# Mutating a minibinder against an Ignicoccus tRNA methyltransferase

This site asks a binder to cover exposed aromatic and aliphatic side chains while accommodating the charges and backbone polar groups scattered among them. Burying hydrocarbon is generally favorable, but stripping water from a polar group is costly unless a new partner takes its place. The target is tRNA(Phe) 7-((3-amino-3-carboxypropyl)-4-demethylwyosine(37)-N(4))-methyltransferase from Ignicoccus, possibly a single domain of it, and the binder has 63 residues.

Target sequence: MKEDIEIGYMDRDIIDLIEKFFRLPYAFTKSSCSGRIVAIDAQYPWSREGRIIFKVHRPMEISELEQVLNRPITERLWINVMGPIIHAVAKDFDAAMKIIKMAREAGFKHSGILSVNEEGWVVELTTGVRANVLAKVGNEVVLDVSKLDQVLKVLNEVLLEGKKKLQLLERKIESEIQEVKGSSELASSSA

Starting binder: MSEAERRLEELLEILQRKAEEAAEEEGDPFEARRYLQFKEEAEQEAKWNGPEDAVEMIEKFLQ

The predicted pose of the binder on its target:
């Protein structure tokens, strides 16, 4: 029953960012996400052992919300919206701090160094964009079904605010790529 | 079998060779990891969205 409603829609919104990140000679990305809406059967909205019923990296449709509400569950149904999360590996500390600075200027204000290992300096770039809505307790729908359109509209707006921050970060990375290109051309002619 | 699939195979081999060259004794091991990780991202792109999109992704990267 876990992941029965996993949608085949890929996270297309992260691809352009990934391509640009890899153009930086001092960084690359690993598991990253542009943001998502998840329906989870769990005691708490942060429970890692919860059962994912629905997941998309795009705005949720009203028919999908109705389908999720009709699914039998065992604990509580949470509708979680999460903003973008980017895991990058930087070559050294200066590169890590530069990446974090670009991200913070784009609204990724919860960004920092997670670890340092053989791959390099692992940084996590995150925003404060999130929402958690309690929809069911057991099989009883506790969300006001007469206001599903309003609830969904706001949840989708939360998701899209995260996508806007991702787009801003993408533009800052593109600017950094151009600056690195200029410096590299001068350096290689003197090497 | 398709033209895009053959081109993708060629591009993935190029990425692998670049990673191996970067890993040589006087090379840059971080650069080697970058090429291998990018190869993984392109393989995922091909799996989910098709070989044509992955080919475009790699060709743009190698320019």
């Amino acid at each position: 029953m876990k992941e029965d409603i996993e949608i085949g829609y890929m996270d297309r919104d992260i691809i352009d960012l990934i391509e640009k990140f890899f153009r930086l000679p001092y960084a690359f990305t690993k598991s990253s996400c542009s943001g998502r809406i998840v329906a989870i059967d769990a005691q708490y909205p942060w429970s890692r052992e919860g059962r994912i019923i629905f997941k998309v990296h795009r705005p949720m449709e009203i028919s999908e919300l109705e389908q999720v509400l009709n699914r039998p569950i065992t604990e509580r149904l949470w509708i979680n919206v999460m903003g973008p999360i980017i895991h990058a590996v930087a070559k050294d500390f200066d590169a890590a701090m530069k990446i974090i600075k670009m991200a913070r200027e784009a609204g990724f204000k919860h960004s920092g160094i997670l670890s340092v290992n053989e791959e390099g300096w692992v940084v996590e770039l995150t925003t404060g964009v999130r929402a958690n809505v309690l929809a069911k307790v057991g099989n009883e729908v506790v969300l006001d079904v007469s206001k599903l359109d309003q609830v969904l509209k706001v949840l989708n707006e939360v998701l899209l605010e995260g996508k806007k921050k991702l787009q801003l970060l993408e533009r800052k990375i593109e600017s950094e790529i151009q600056e690195v290109k200029g410096s590299s051309e001068l350096a290689s002619s003197s090497a | 079998m398709s033209e895009a699939e053959r081109r993708l195979e060629e591009l993935l081999e190029i990425l692998q060779r670049k990673a191996e060259e970067a890993a040589e004794e006087e090379g840059d091991p971080f650069e080697a990891r970058r090429y291998l990780q990018f190869k993984e991202e392109a393989e995922q792109e091909a799996k989910w969205n098709g070989p044509e999109d992955a080919v475009e992704m790699i060709e743009k990267f190698l320019q």

All structures and effects on binding here are computed, so they are plausible estimates rather than measurements.

The binder faces the target mainly with its second and third helices. Each round is compared with the reference, the best design so far, which is initially the starting binder.

## Round 1: N49→F

Binder N49, in helix 2, hydrogen-bonds to target R12. With phenylalanine in its place, predicted affinity is about the same. The ring lies against target M10, R12 and I15, while the salt bridge from binder D28 to target K91 disappears. Added nonpolar contact may simply offset the lost hydrogen bond. N49 stays.

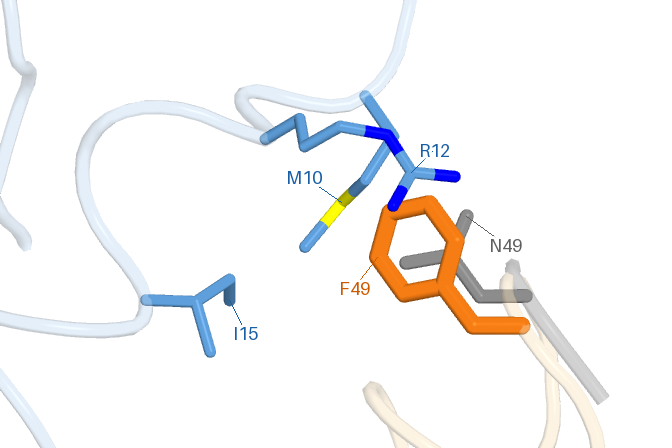
N49→F, with the old side chain in gray, the new one in orange and target M10, R12 and I15 in blue. These views use one predicted model apiece and draw its polar contacts as dashes; the text goes by what most predictions agree on, which may be fewer bonds.

## Round 2: F30→Q

Binder F30, in helix 2, nestles among target Y26, A27, F28, V89, A90 and K91. Glutamine is predicted to impair binding severely, and the binder can no longer be placed reliably. A flexible polar amide is probably a poor substitute for a ring on this largely nonpolar patch.

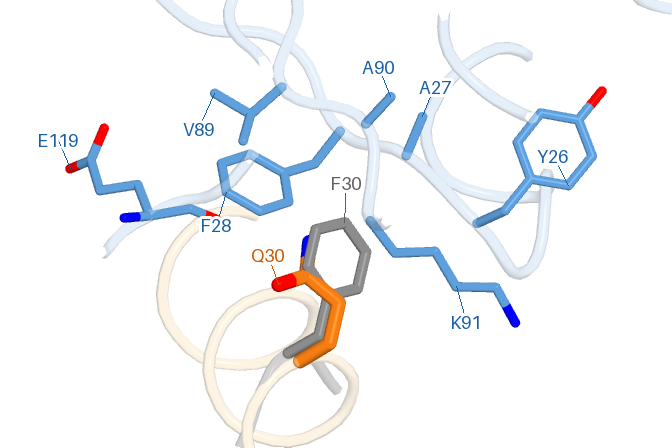
F30→Q with target Y26, A27, F28, V89, A90 and K91.

## Round 3: F30→I

Isoleucine now replaces the ring that rests on target Y26–F28 and V89–K91. Predicted affinity is far lower, with no trustworthy arrangement of the complex. Hydrophobicity alone seems insufficient, perhaps because a short, β-branched side chain cannot span both target segments.

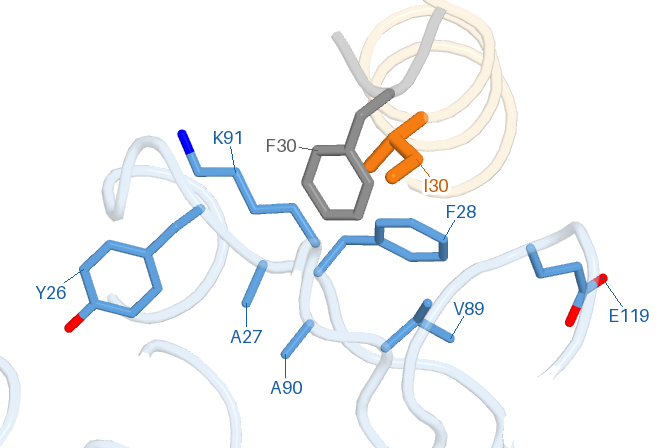
F30→I beside target Y26–F28, V89–K91 and E119.

## Round 4: F30→L

Leucine, which branches farther from the backbone, takes the place of binder F30 on the same patch. The modelled interface deteriorates sharply, leaving the binding geometry uncertain. Together, these substitutions suggest that the patch needs the size and flat face of an aromatic ring. The reference keeps F30.

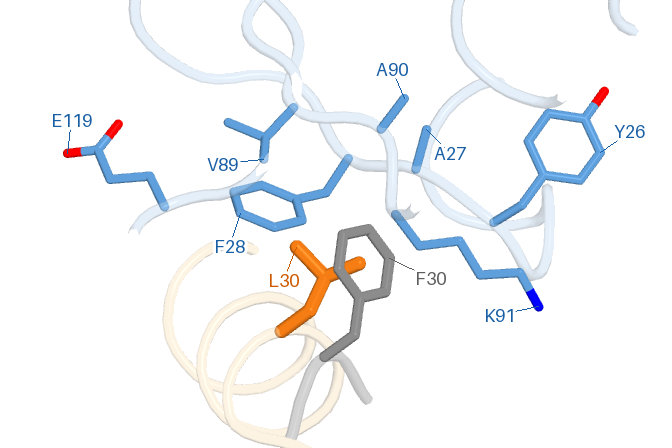
F30→L amid target Y26–F28 and V89–K91.

## Round 5: E41→Q

Binder E41, in helix 2, leans against target F22. Exchanging its carboxylate for an amide leaves predicted affinity essentially unchanged. Glutamine keeps that contact and hydrogen-bonds to the backbone and side chain of target T29, while binder D28 loses its bridge to target K91. The new bonds may only repay the cost of displacing water, and the mutation is not kept.

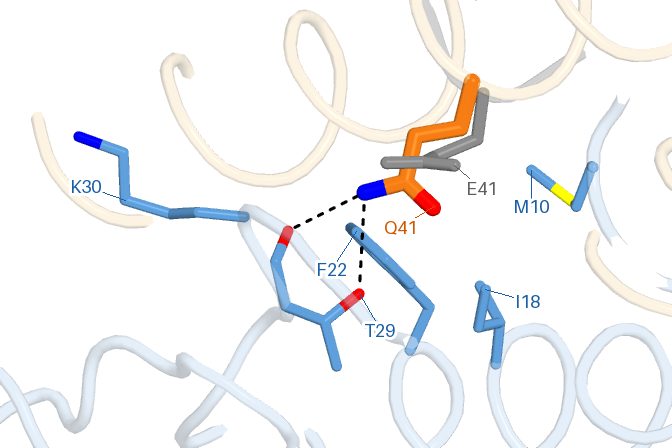
E41→Q near target M10, I18, F22, T29 and K30.

## Round 6: M57→I

Binder M57, in helix 3, touches target E19. Isoleucine is predicted to be harmless but offers no advantage. It meets both I15 and E19 of the target, and binder E45 also settles against target I15. Either hydrophobic side chain appears adequate, so M57 remains.

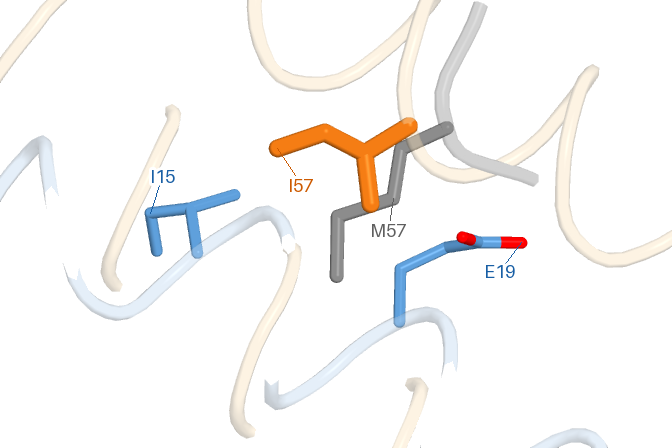
M57→I with target I15 and E19.

## Round 7: R34→E

Binder R34, in helix 2, hydrogen-bonds to the backbone of target F22, L24 and A27 and lies along target F22 and F28. Reversing its charge is predicted to be harmful, and no dependable placement emerges. The likely reason is that arginine donates hydrogen bonds to backbone carbonyls, which a carboxylate cannot do. R34 is retained.

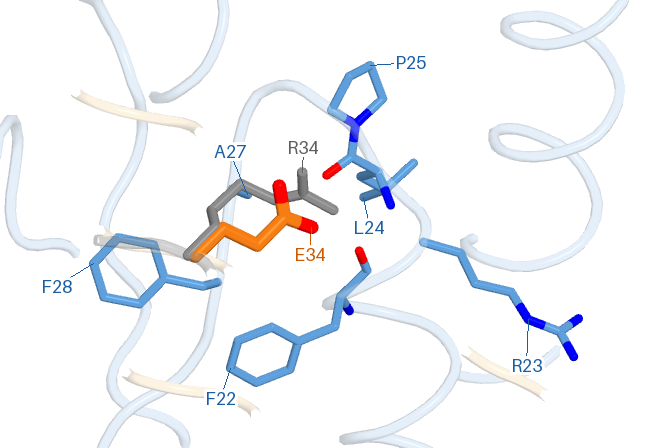
R34→E, laid onto the reference pose, with target F22–P25, A27 and F28.

## Round 8: E45→D

Binder E45, in helix 2, only grazes target I15. Shortening it by one methylene is predicted to improve binding. Aspartate sits more firmly against target I15, and binder N49 gains a hydrogen bond to the backbone of target M10. This stretch of helix may seat itself better, although the contacts do not show why. The mutant becomes the reference.

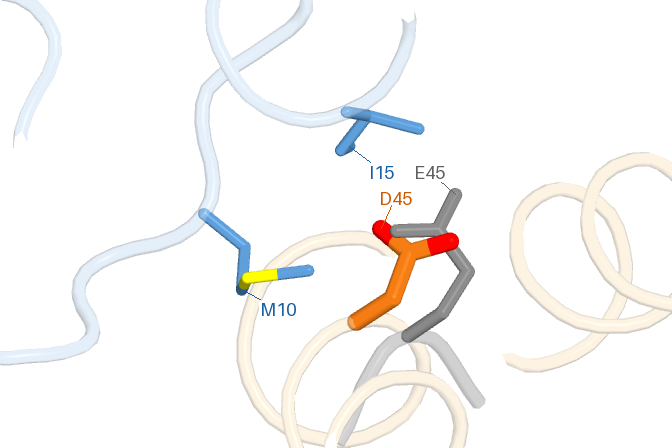
E45→D beside target M10 and I15.

## Round 9: D28→F and E56→L

Binder D28, in a loop, forms a salt bridge with target K91, while E56, in helix 3, has no consistent target partner. With both made hydrophobic, predicted affinity decreases. The new phenylalanine finds no lasting contact, the leucine just brushes target E19, and binder N49 loses its bond to the target M10 backbone. Neither mutation can be blamed alone, and the salt bridge has vanished before without evident cost. Both are dropped.

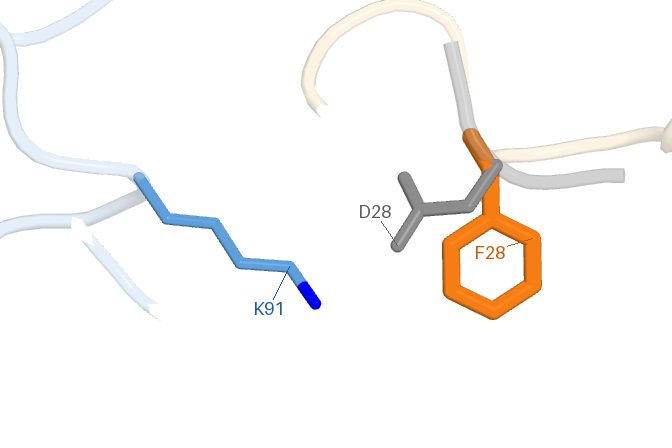
D28→F with target K91.

## Round 10: D45→F and Q63→F

Binder D45 rests on target I15, and the terminal Q63 makes no regular contact with the target. Phenylalanine at both positions leaves predicted affinity about level. The ring at 45 still meets target I15, and the one at 63 stays unengaged. Binder E41 and W48 lose contact with target I18 and M10, respectively. Tolerance of a ring, at least in this pair, argues against a simple size or charge rule at position 45. The reference stands.

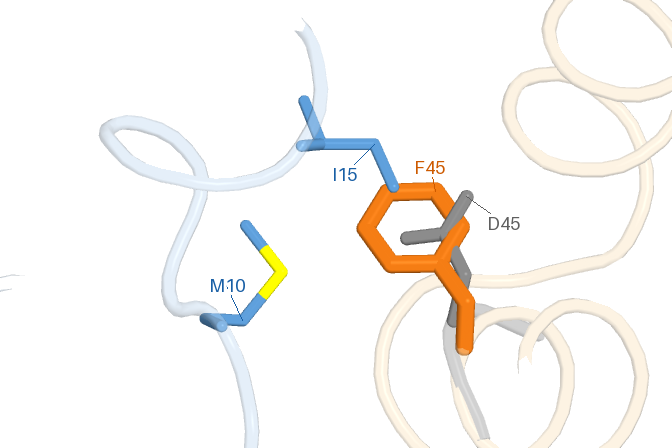
D45→F near target M10 and I15.

## Round 11: F61→A

Binder F61, in helix 3, sits against target F22. When it is trimmed to alanine, predicted affinity increases greatly. Alanine still reaches target F22, which now also meets binder Y35, and binder F38 gains target I18. Meanwhile, binder Q37 and E41 leave target F22, and binder K60 loses its salt bridge to target E19. The bulky ring plausibly obstructs a better fit of helix 2's aromatic residues against the target helix. The mutation is carried forward with D45.

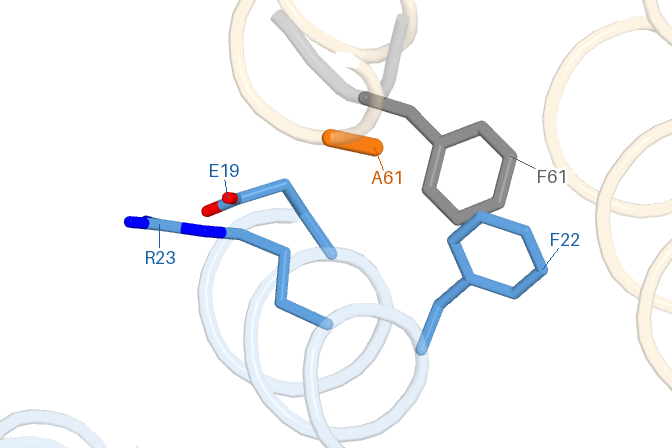
F61→A with target E19, F22 and R23.

## Round 12: N49→F

In the new reference, binder N49 rests against target R12. Phenylalanine is predicted to make little difference to binding. It again covers target M10, R12 and I15, but binder D45 parts from target I15 and binder D28 from target K91. The ring may redistribute contact more than add to it, and it is not adopted.

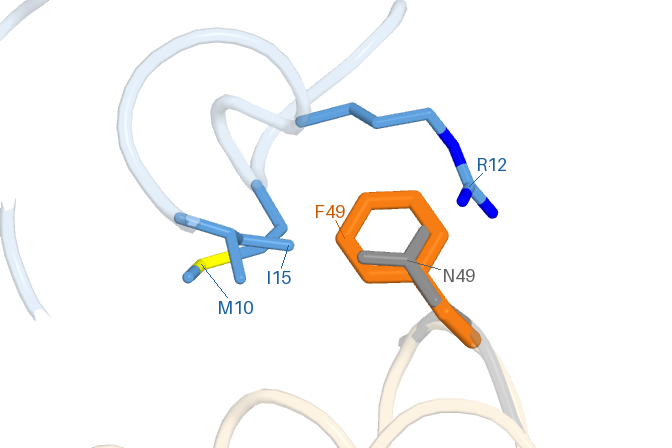
N49→F among target M10, R12 and I15.

## Round 13: E41→Q

Binder E41 now contacts target I18. With glutamine, the modelled interface is neither better nor worse. The amide again bonds to the backbone and side chain of target T29, the residue touches target M10 and I18, and binder Q44 reaches target M10. As before, exchanging water for protein partners may bring little net gain. The reference is unchanged.

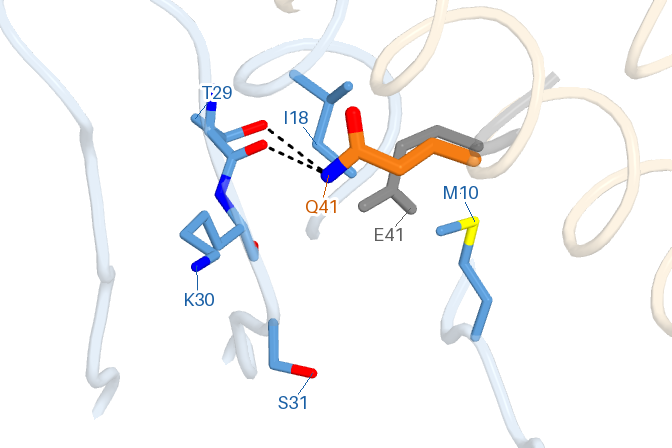
E41→Q beside target M10, I18 and T29–S31.

## Round 14: E41→D and N49→H

Binder E41 lies against target I18, and binder N49 against target R12. Together, the mutations are predicted to be helpful. Aspartate contacts target M10 and I18. Histidine lies against target Y9 and R12 and hydrogen-bonds to R12 and the M10 backbone, while binder Q44 also gains target M10. A ring that can form hydrogen bonds may suit this partly polar surface, but neither mutation is tested alone. Both enter the reference.

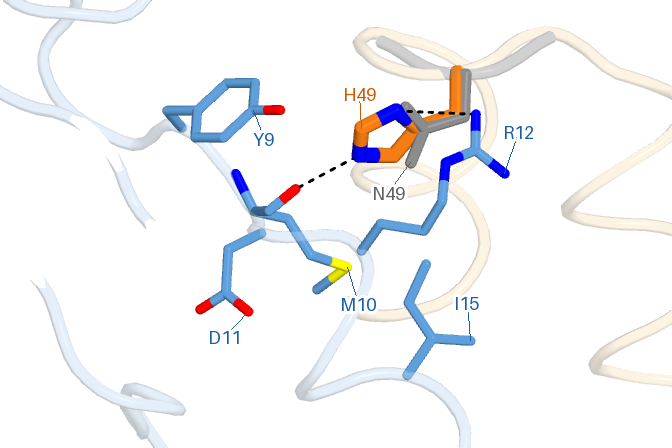
N49→H with target Y9, M10, D11, R12 and I15.

## Round 15: D53→E

Binder D53, in helix 3, pairs with the positive charge of target R12. Lengthening it to glutamate has no appreciable effect on predicted affinity. The salt bridge persists, and target M10 gains side-chain contact from binder H49 while losing it from D41. Arginine's flexibility probably accommodates either acid. D53 stays.

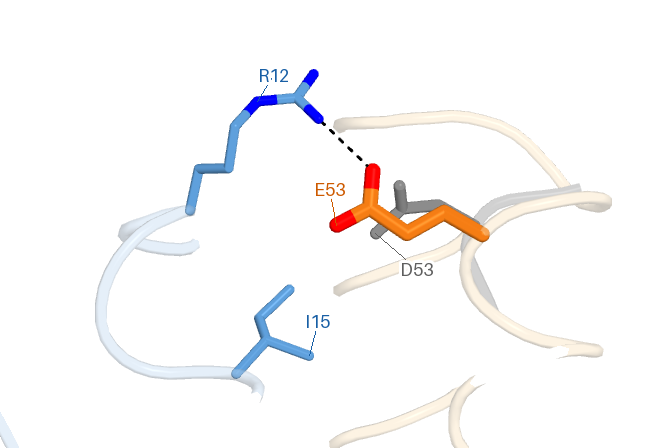
D53→E near target R12 and I15.

## Round 16: Q37→D

Binder Q37, in helix 2, lies against target F28. Aspartate is predicted to impair binding drastically, and the complex is too uncertain for its contacts to be read. The shorter side chain may lose its reach while putting a poorly solvated charge beside an aromatic ring, and it is also less favorable in a helix. Q37 is kept.

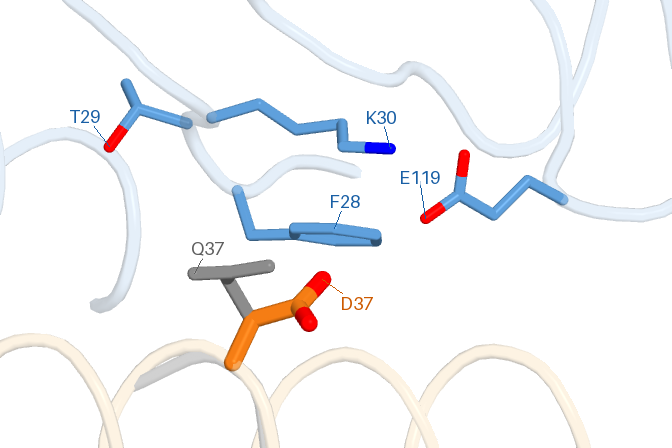
Q37→D, laid onto the reference pose, with target F28, T29, K30 and E119.

## Round 17: K60→G

Binder K60, in helix 3, still touches target E19, though without a salt bridge. Removing the side chain is predicted to be harmless. Glycine only skims target E19 and R23, which suggests that the lysine contributes little. With no gain, the reference retains K60.

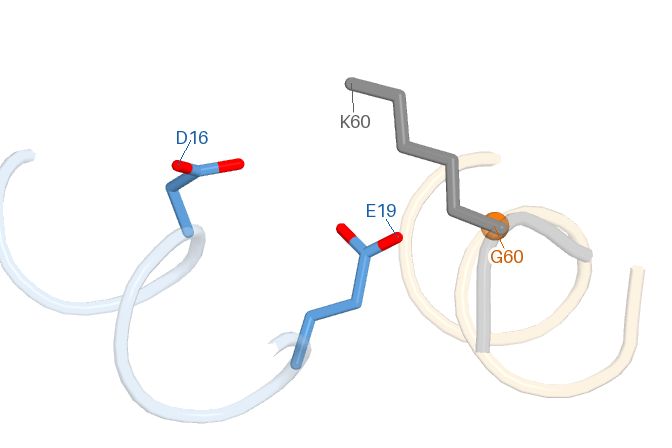
K60→G with target D16 and E19.

## Round 18: D28→N

Binder D28 forms the loop's salt bridge with target K91. With neutral asparagine, predicted affinity holds about steady. The amide makes no persistent target contact, so the bridge appears dispensable. The decline in round 9 therefore more likely reflects the phenylalanine itself, the leucine, or both. D28 remains.

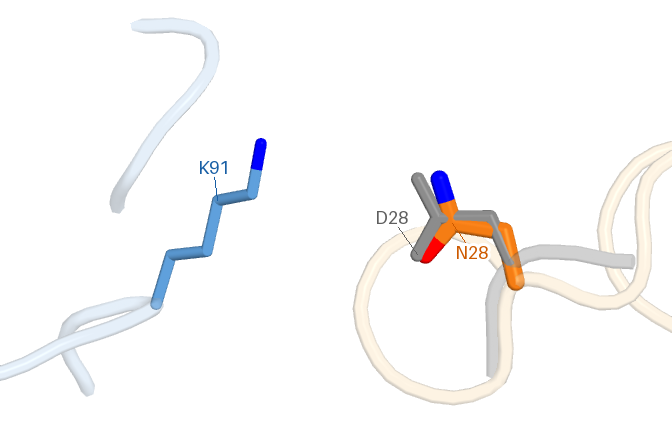
D28→N beside target K91.

## The resulting design: E41→D, E45→D, N49→H and F61→A

The best design is the reference established in round 14. Its predicted affinity is far higher than that of the starting binder, and its interface is modelled with confidence.

Final sequence: MSEAERRLEELLEILQRKAEEAAEEEGDPFEARRYLQFKEDAEQDAKWHGPEDAVEMIEKALQ

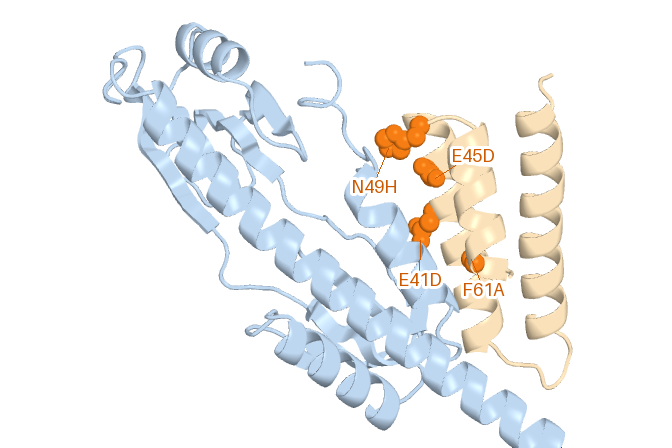
The final complex, with the target in pale blue, the binder in pale orange and side chains that differ from the start as orange spheres.

## What this target wants from a binder

The predictions favor an interface anchored on binder helix 2. Position 30 calls for phenylalanine against target Y26–F28 and V89–K91. Position 34 suits arginine, which can donate hydrogen bonds to the target backbone, and position 37 suits a neutral glutamine beside target F28. Glutamine or a branched aliphatic residue at 30, glutamate at 34 and aspartate at 37 are best avoided.

The largest predicted gain comes from a small side chain at binder position 61, with binder Y35 and F38 covering target F22 and F38 also reaching target I18. Toward target Y9–I18, the predictions favor aspartate over glutamate at 45, along with the combination of D41 and H49.

Binder positions 28, 53, 57 and 60 each tolerate the single substitution tried, although making 28 and 56 hydrophobic together is predicted to be harmful. Extra hydrogen bonds or nonpolar contacts do not by themselves raise predicted affinity here, and how the helices fit the surface appears to matter more.